A lysine on one helix of this target, a DUF1811 family protein from Virgibacillus, does two jobs at the interface: it packs against a phenylalanine of the starting nanobody and pairs its charge with a nearby aspartate.

Target sequence: MAHPYKRYSIEQLQAEEELLREKLQKAEALGQRNYIAVHRRKIEIVRSYMLDASAFRPGDMRELKEDHEHYFKIDEVSGVVAWGHRIHKGNHETSGEREAVLLDLLGEKSK

Starting nanobody: QVQLQESGGGLVQAGGSLRLSCAASGSIEDFPFMDWDRQAPGKQRELVATIFPGFPGIYADSVKGRFTISRDNAKNTVYLQMNSLKPEDTAVYYCNATEFPEAGGPGEYWGQGTQVTVSS

In silico complex, binder last:
Amino acid sequence: MAHPYKRYSIEQLQAEEELLREKLQKAEALGQRNYIAVHRRKIEIVRSYMLDASAFRPGDMRELKEDHEHYFKIDEVSGVVAWGHRIHKGNHETSGEREAVLLDLLGEKSK
Amino acid sequence: QVQLQESGGGLVQAGGSLRLSCAASGSIEDFPFMDWDRQAPGKQRELVATIFPGFPGIYADSVKGRFTISRDNAKNTVYLQMNSLKPEDTAVYYCNATEFPEAGGPGEYWGQGTQVTVSS
């Protein structure tokens, strides 16, 4: 079993997201930079578990929510991460490193 | 209710290694996130590393490449392997686990901490 959130209902995941956003707001108000990034990542994971992973398929070219200069080409989906490479929109060059991207960070299919 | 107990701290020379353990009184499979934090004297507590199953660990920039977080579900234990230690790593290290929010508990569990002192 990869992550305990697999057993959570949508209502439980929504409750978990709400708690994490409260922690994020507190960290932001206190200027705790080192905690802001962690809470944001945790929120992304929770939201990824709310998505239908079967909607993301190998071969998909996807927008990236936090990188507008690349597409992400999926070669494998495992749990709540898509494995693949970034493809530069302007010159269609592939990045040199295969990486994992949380499903919540992927946007619409391109082609 | 889960209790966390850190161990493995101590005094070590710069360049040395330590392995911290965080043993849980119950199954860690029920905790979506487990973190290592640290607090040096006079400083705010800071994130060191976060682990969640099926995804690579997340590390503070200051420890990336030197520290590795891992977990052993059979032993209900999370580890922090600390290599190439520096005097700046001197701190009390805390294990943290996030509780399921609908359980009515405290939201987070923290251990008592384990002291790491790195001498030059």
């Amino acid at each position: 079993m990869a992550h305990p959130y697999k057993r959570y209902s949508i209502e439980q995941l929504q409750a978990e997201e709400e708690l994490l956003r409260e922690k994020l707001q507190k960290a932001e108000a206190l200027g705790q930079r080192n905690y802001i990034a962690v809470h944001r990542r945790k929120i992304e994971i929770v939201r990824s578990y709310m998505l239908d992973a079967s909607a993301f398929r190998p071969g998909d070219m996807r927008e990236l929510k936090e990188d507008h200069e690349h597409y992400f080409k999926i070669d494998e989906v495992s749990g709540v991460v898509a494995w693949g490479h970034r493809i530069h929109k302007g010159n269609h060059e592939t990045s040199g490193e295969r990486e994992a991207v949380l499903l919540d960070l992927l946007g619409e299919k391109s082609k | 209710q889960v209790q966390l107990q850190e161990s493995g701290g101590g005094l070590v020379q710069a360049g040395g290694s330590l392995r911290l353990s965080c043993a849980a009184s119950g199954s860690i499979e029920d905790f979506p996130f487990m973190d290592w934090d640290r607090q040096a004297p006079g400083k705010q507590r800071e994130l060191v590393a976060t682990i969640f199953p099926g995804f690579p660990g997340i590390y503070a920039d200051s420890v990336k490449g030197r520290f590795t977080i891992s977990r052993d579900n059979a032993k209900n234990t999370v580890y922090l392997q600390m290599n190439s230690l520096k005097p700046e790593d001197t701190a009390v290290y805390y294990c943290n686990a996030t509780e399921f929010p609908e359980a009515g508990g405290p939201g987070e569990y923290w251990g008592q901490g384990t002291q790491v002192t790195v001498s030059s």

That residue is target Lys42, and its binder partners are Phe33 and Asp35 (numbering is sequential along each chain, not an antibody scheme). Every effect below is computed from a predicted structure, and nothing is measured.

## Variant 1: D30E/T50K

Binder Asp30 in CDR1 forms a salt bridge with target Arg7, while Thr50 in CDR2 grazes target Val38 and Lys42. If we introduce D30E/T50K, the prediction is much looser binding. No reliable pose emerges. A lysine placed beside target Lys42 could be repelled, though either replacement may be responsible.

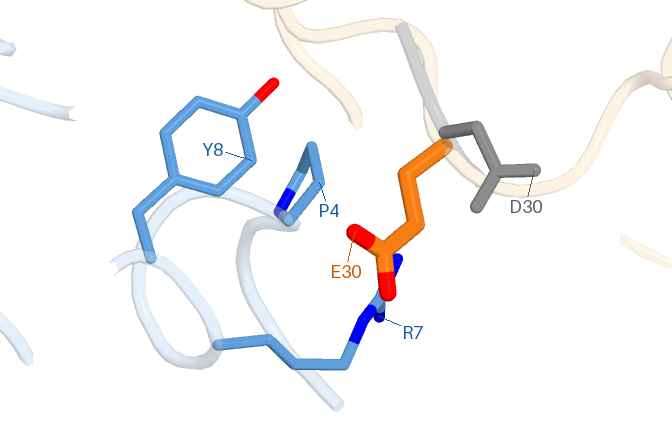
D30E overlaid on the earlier pose, with the old side chain gray, the new one orange, and target Pro4, Arg7 and Tyr8 blue. Here and below, any dashes link polar atoms that lie close in one sampled model; the text goes by what most predictions agree on, which may be fewer bonds.

## Variant 2: F33W/E99G

Phe33 in CDR1 rests against target Tyr5, Lys42 and Ile45, and Glu99 in CDR3 brushes target Glu16. F33W/E99G likely makes a better binder than the start, and both are carried forward. Trp33 keeps the Lys42 and Ile45 packing and hydrogen-bonds to Tyr5, while Gly99 makes only faint contact. The added bond may help, as may removing an acid near Glu16.

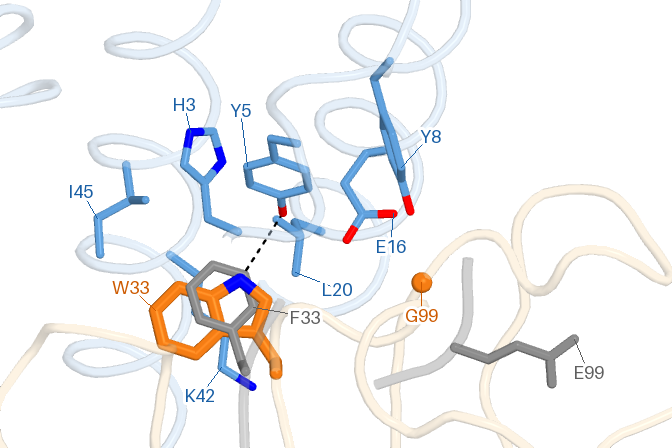
F33W/E99G with target Tyr5, Tyr8, Glu16, Lys42 and Ile45.

## Variant 3: T50Q/F100S

Binder Thr50 now packs against target Val38 and Lys42. Phe100 in CDR3 covers target Tyr8, Gln12, Ala15 and Glu16, with a backbone hydrogen bond to Tyr8. Probably, T50Q/F100S leaves the binder holding the target far less tightly. The complex cannot be placed with confidence. Serine presumably cannot fill the ring's space, and glutamine may crowd position 50.

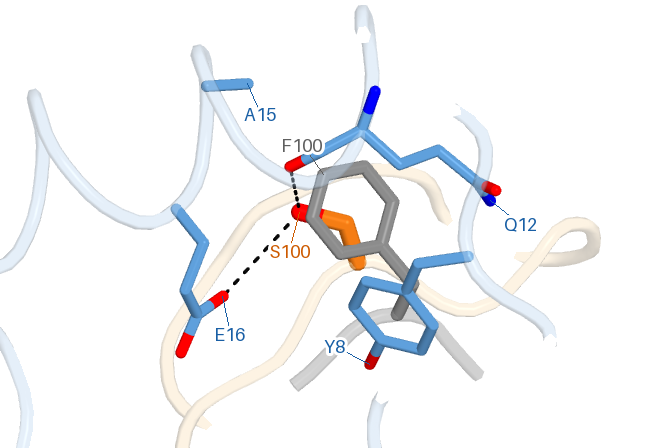
F100S with target Tyr8, Gln12, Ala15 and Glu16.

## Variant 4: A103G/P106Q

In CDR3, Ala103 has no consistent partner and Pro106 just reaches target Ala15 and Leu19. If A103G/P106Q is made, binding is likely to be better, so both replacements stay. Gln106 packs against those two residues and hydrogen-bonds to the Ala15 backbone. That is a plausible source of the gain, although Gly103, still without a partner, could help the loop settle.

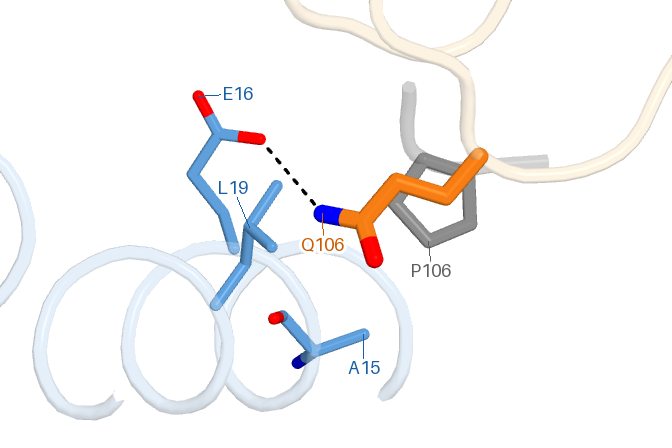
P106Q with target Ala15, Glu16 and Leu19.

## Variant 5: F31I/P32A/I58N/E108D

In CDR1, Phe31 has no lasting contact and Pro32 lies against target Pro4, Tyr5 and Tyr8. Ile58 in CDR2 leans on target Arg41, and Glu108 in CDR3 pairs with target Lys23. With all four replaced, we expect tighter binding, and this becomes the best design so far.

Binder Ala32 and Glu29 gain backbone hydrogen bonds to target His3 and Arg7 respectively, and binder Trp33 adds packing on target His3 and Tyr5. Asp108 keeps the salt bridge, while Ile31 and Asn58 touch only lightly. Removing the proline may let CDR1 fit more closely, but its effect is not isolated.

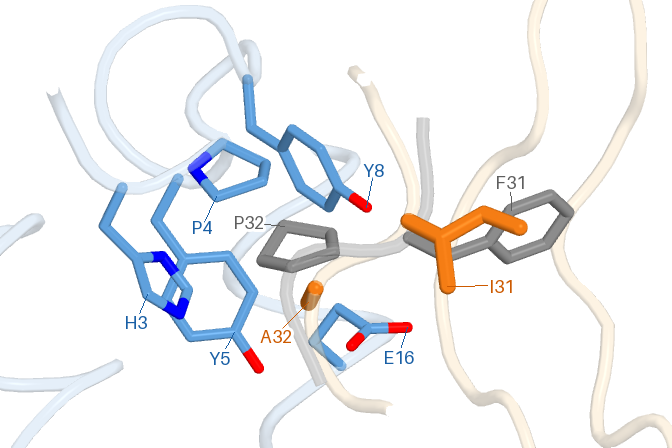
F31I/P32A with target His3, Pro4, Tyr5 and Tyr8.

## Variant 6: G54S/E102G

Neither Gly54 in CDR2 nor Glu102 in CDR3 touches the target consistently. G54S/E102G likely gives a much poorer binder than the best design so far. Both new residues only skim the target, the pose shifts, and CDR1 loses backbone bonds to target His3 and Tyr8. The local contacts don't explain the shift.

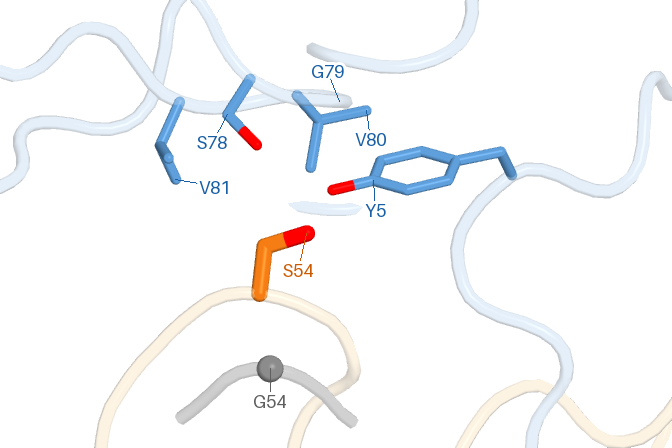
G54S with target Tyr5 and Ser78 through Val81.

## Variant 7: E29F/G54S

Glu29 in CDR1 has a backbone bond to target Arg7, and binder Gly54 has no regular partner. Probably, E29F/G54S leaves binding about as tight, and it is not kept. Phe29 loses the bond while Ser54 settles against target Val81, perhaps an even trade. This casts suspicion on E102G in the previous variant.

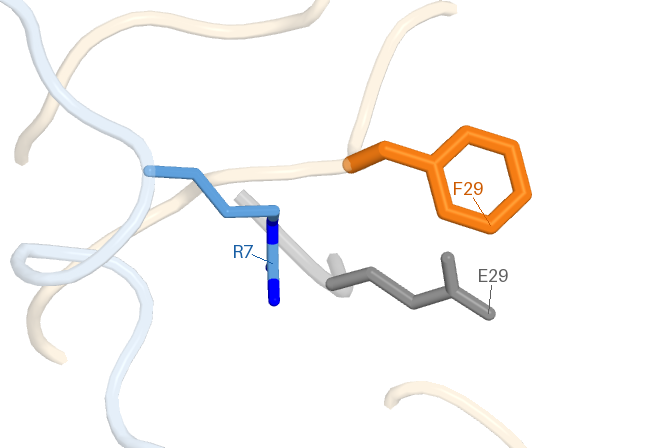
E29F with target Arg7.

## Variant 8: F52Q/Q106Y

Phe52 in CDR2 spans target Val38, Arg41, Lys42 and Ile45. Binder Gln106 hydrogen-bonds to target Ala15 and Glu16 and rests on Leu19. With F52Q/Q106Y, binding is likely to be far poorer. Gln52 leaves its helical patch for target His3, while Tyr106 keeps the Ala15 bond but loses the one to Glu16. Either loss could matter.

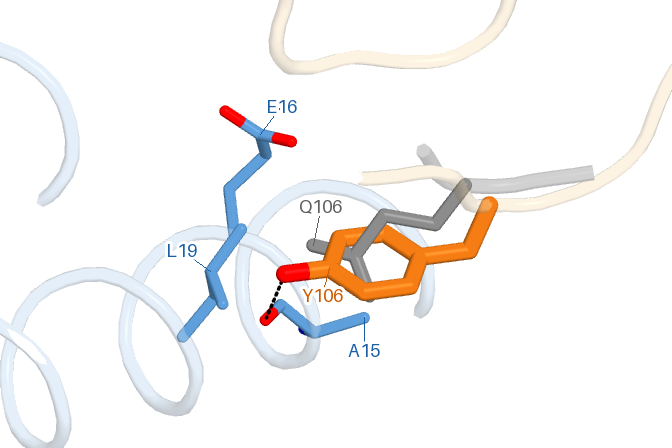
Q106Y with target Ala15, Glu16 and Leu19.

## Variant 9: D30T/G99Y/G107S/D108H

Binder Asp30 and Asp108 pair with target Arg7 and Lys23. In CDR3, Gly99 grazes target Tyr8 and Glu16, and Gly107 grazes target Leu19. If we introduce these four replacements, predicted binding holds steady, and none is adopted. The pose shifts and both salt bridges go, but Ser107 and His108 hydrogen-bond to target Gln12 and Glu16, which may compensate.

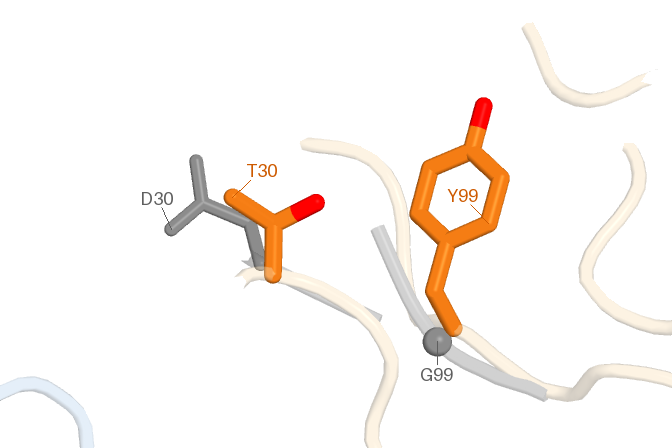
D30T/G99Y with the old binder overlaid on the new pose, where no target residue is near enough to draw.

## Variant 10: I31T/G99P

Binder Ile31 lightly touches target Pro4 and Tyr8, as binder Gly99 does Tyr8 and Glu16. I31T/G99P is likely a much poorer binder than the best design so far. The nanobody docks differently, with a backbone bond between Pro99 and target Lys42. Proline's restricted backbone may reshape CDR3.

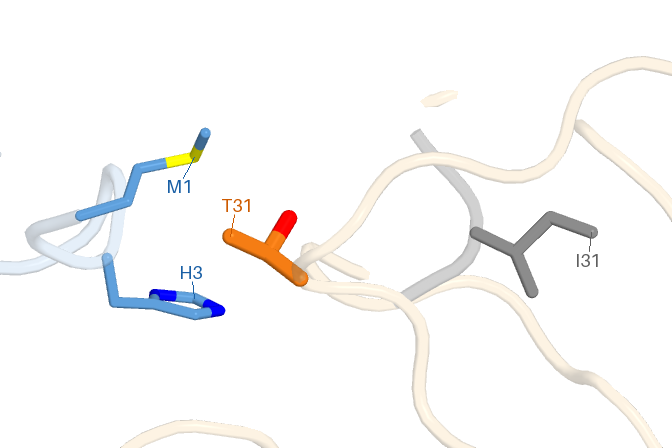
I31T with target Met1 and His3.

## Variant 11: I31T/F52L/F55L/N96R

In CDR2, Phe52 covers the patch around target Lys42, and Phe55 sits on target Val81 and Leu102. Binder Ile31 skims target Pro4 and Tyr8, and Asn96 in CDR3 skims target Lys23. Probably, these replacements leave the binder far more weakly bound. There is no dependable pose to inspect. Losing two rings may cost packing, and Arg96 could repel Lys23.

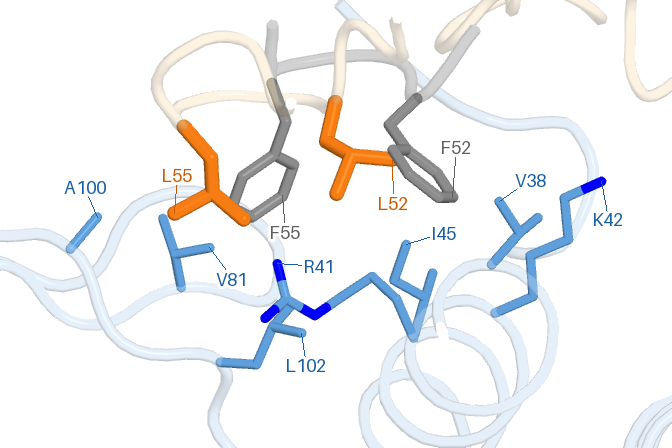
F52L/F55L with target Val38, Arg41, Lys42, Ile45, Val81 and Leu102.

## Variant 12: D30E/T50R

Binder Asp30 holds target Arg7 by a salt bridge and Tyr8 by a backbone bond, while binder Thr50 rests on target Val38. If D30E/T50R is made, binding is likely to be much poorer. The pose is again uncertain. As in variant 1, a long cation near target Lys42 is suspect, but so is Glu30.

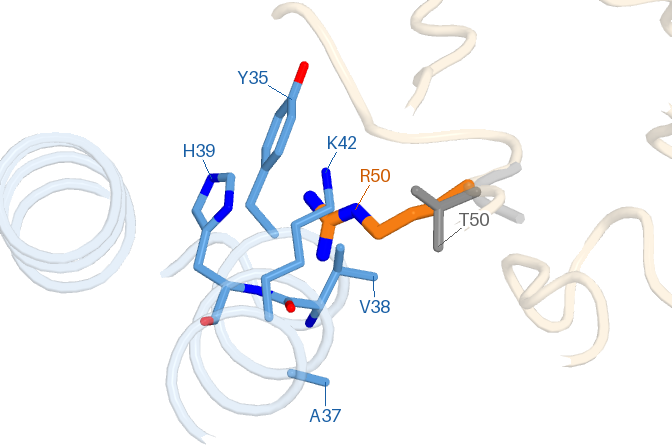
T50R overlaid on the earlier pose, with target Tyr35, Val38, His39 and Lys42.

## Variant 13: W33F/T50K

Binder Trp33 contacts target His3, Tyr5, Lys42 and Ile45, and binder Thr50 contacts target Val38. If we introduce W33F/T50K, we expect much looser binding. No trustworthy pose results. Since the starting design docks with Phe33, Lys50 looks the likelier cause.

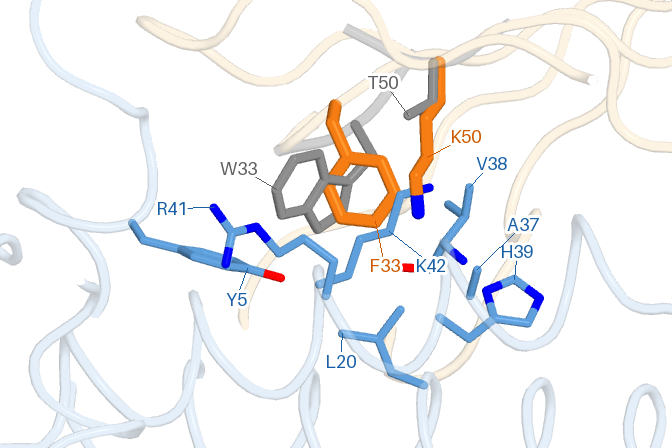
W33F/T50K overlaid on the earlier pose, with target Tyr5, Val38, Arg41 and Lys42.

## Variant 14: D30E/A32H

Binder Asp30 engages target Arg7 and Tyr8, while binder Ala32 bonds to target His3 and lies against Tyr5. D30E/A32H likely makes a far poorer binder. His32 adds hydrogen bonds to target Tyr8 and Glu16, but Glu30 loses the salt bridge, and CDR3 loses contacts with target Gln12 and Ala15. The bulkier histidine may gain its contacts at CDR3's expense.

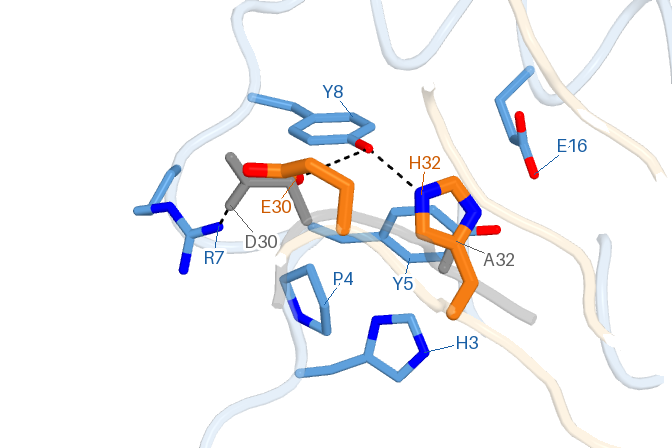
D30E/A32H with target His3, Tyr5, Arg7, Tyr8 and Glu16.

## Variant 15: F52A/F55Y

Binder Phe52 lies across target Val38, Arg41, Lys42 and Ile45, and binder Phe55 across target Val81 and Leu102. Probably, F52A/F55Y leaves the binder holding on about as tightly, and it is not carried forward. Ala52 makes little contact, but Tyr55 moves onto target His3 and Ile45, and binder Thr50 hydrogen-bonds to target Lys42. These neighbours appear to cover for the missing ring.

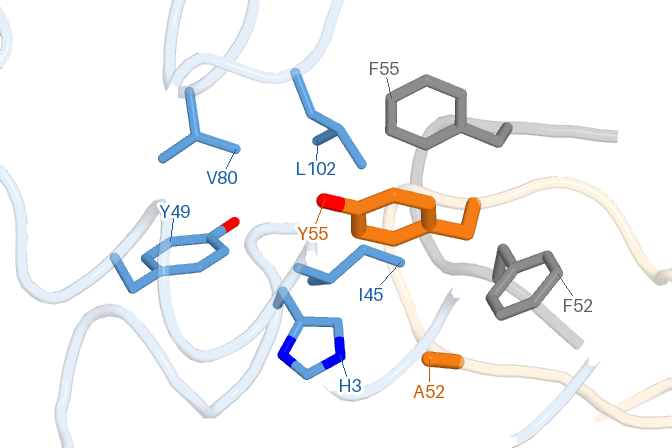
F52A/F55Y with target His3, Ile45, Tyr49, Val80 and Leu102.

## Variant 16: D30S/N58Y/G99Q/Q106P

Binder Asp30 bonds to target Arg7 and Tyr8, and binder Gln106 to target Ala15 and Glu16. Binder Asn58 only brushes target Val38, as Gly99 does target Tyr8 and Glu16. If these replacements are made, binding is likely to be poorer. Tyr58 gains packing and a hydrogen bond at target Asn34, and Gln99 finds no steady partner. Ser30 and Pro106 give up their predecessors' polar bonds, which probably outweighs the gain.

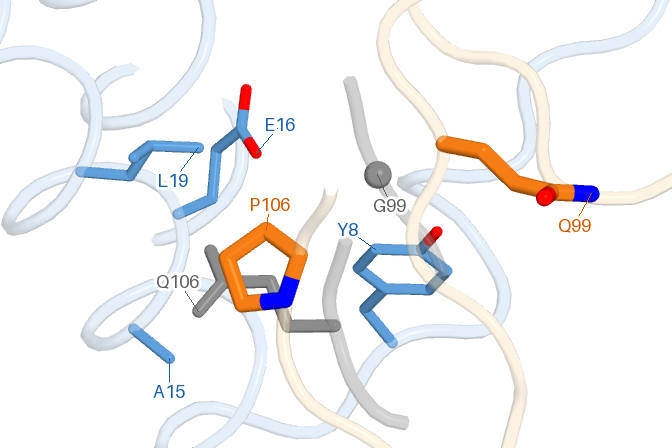
G99Q/Q106P with target Tyr8, Ala15, Glu16 and Leu19.

## What the predictions favor

The overall best is variant 5, which carries F31I/P32A/F33W/I58N/E99G/A103G/P106Q/E108D and is predicted to bind far better than the start, with a confidently modelled interface.

Final sequence: QVQLQESGGGLVQAGGSLRLSCAASGSIEDIAWMDWDRQAPGKQRELVATIFPGFPGNYADSVKGRFTISRDNAKNTVYLQMNSLKPEDTAVYYCNATGFPEGGGQGDYWGQGTQVTVSS

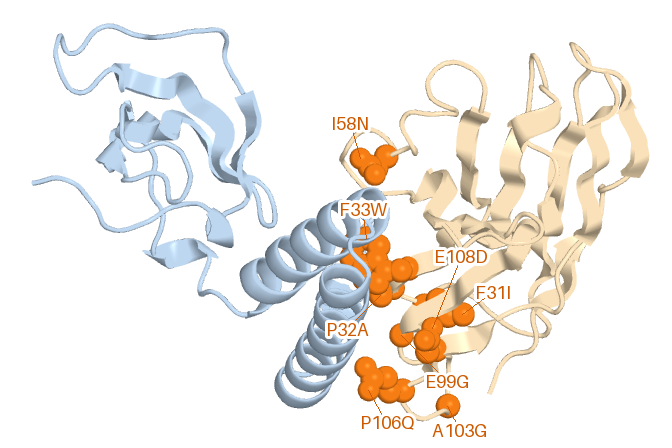
The final complex, with the target pale blue, the binder pale orange and side chains that differ from the start as orange spheres.

The predictions favor an aromatic core on the binder: Trp33 against target Tyr5, Lys42 and Ile45, Phe100 against target Tyr8 and the adjacent helix, and a CDR2 ring on target Ile45, supplied by Phe52 or apparently by Tyr55. Around it they favor a small residue at binder position 32 and a glutamine at 106 that bonds to target Ala15 and Glu16. Binder aspartates 30, 35 and 108 meet target Arg7, Lys42 and Lys23, although one shifted pose does comparably without the first and last.

The clearest thing to avoid is a long side chain at binder position 50, where every variant with lysine, arginine or glutamine lacks a reliable pose. The predictions also lean against Glu30, His32, Pro99, Ser100 and Gly102 in the binder, and against removing Phe52 with nothing to cover its patch. Each of these comes with other replacements, so the individual blame remains an inference.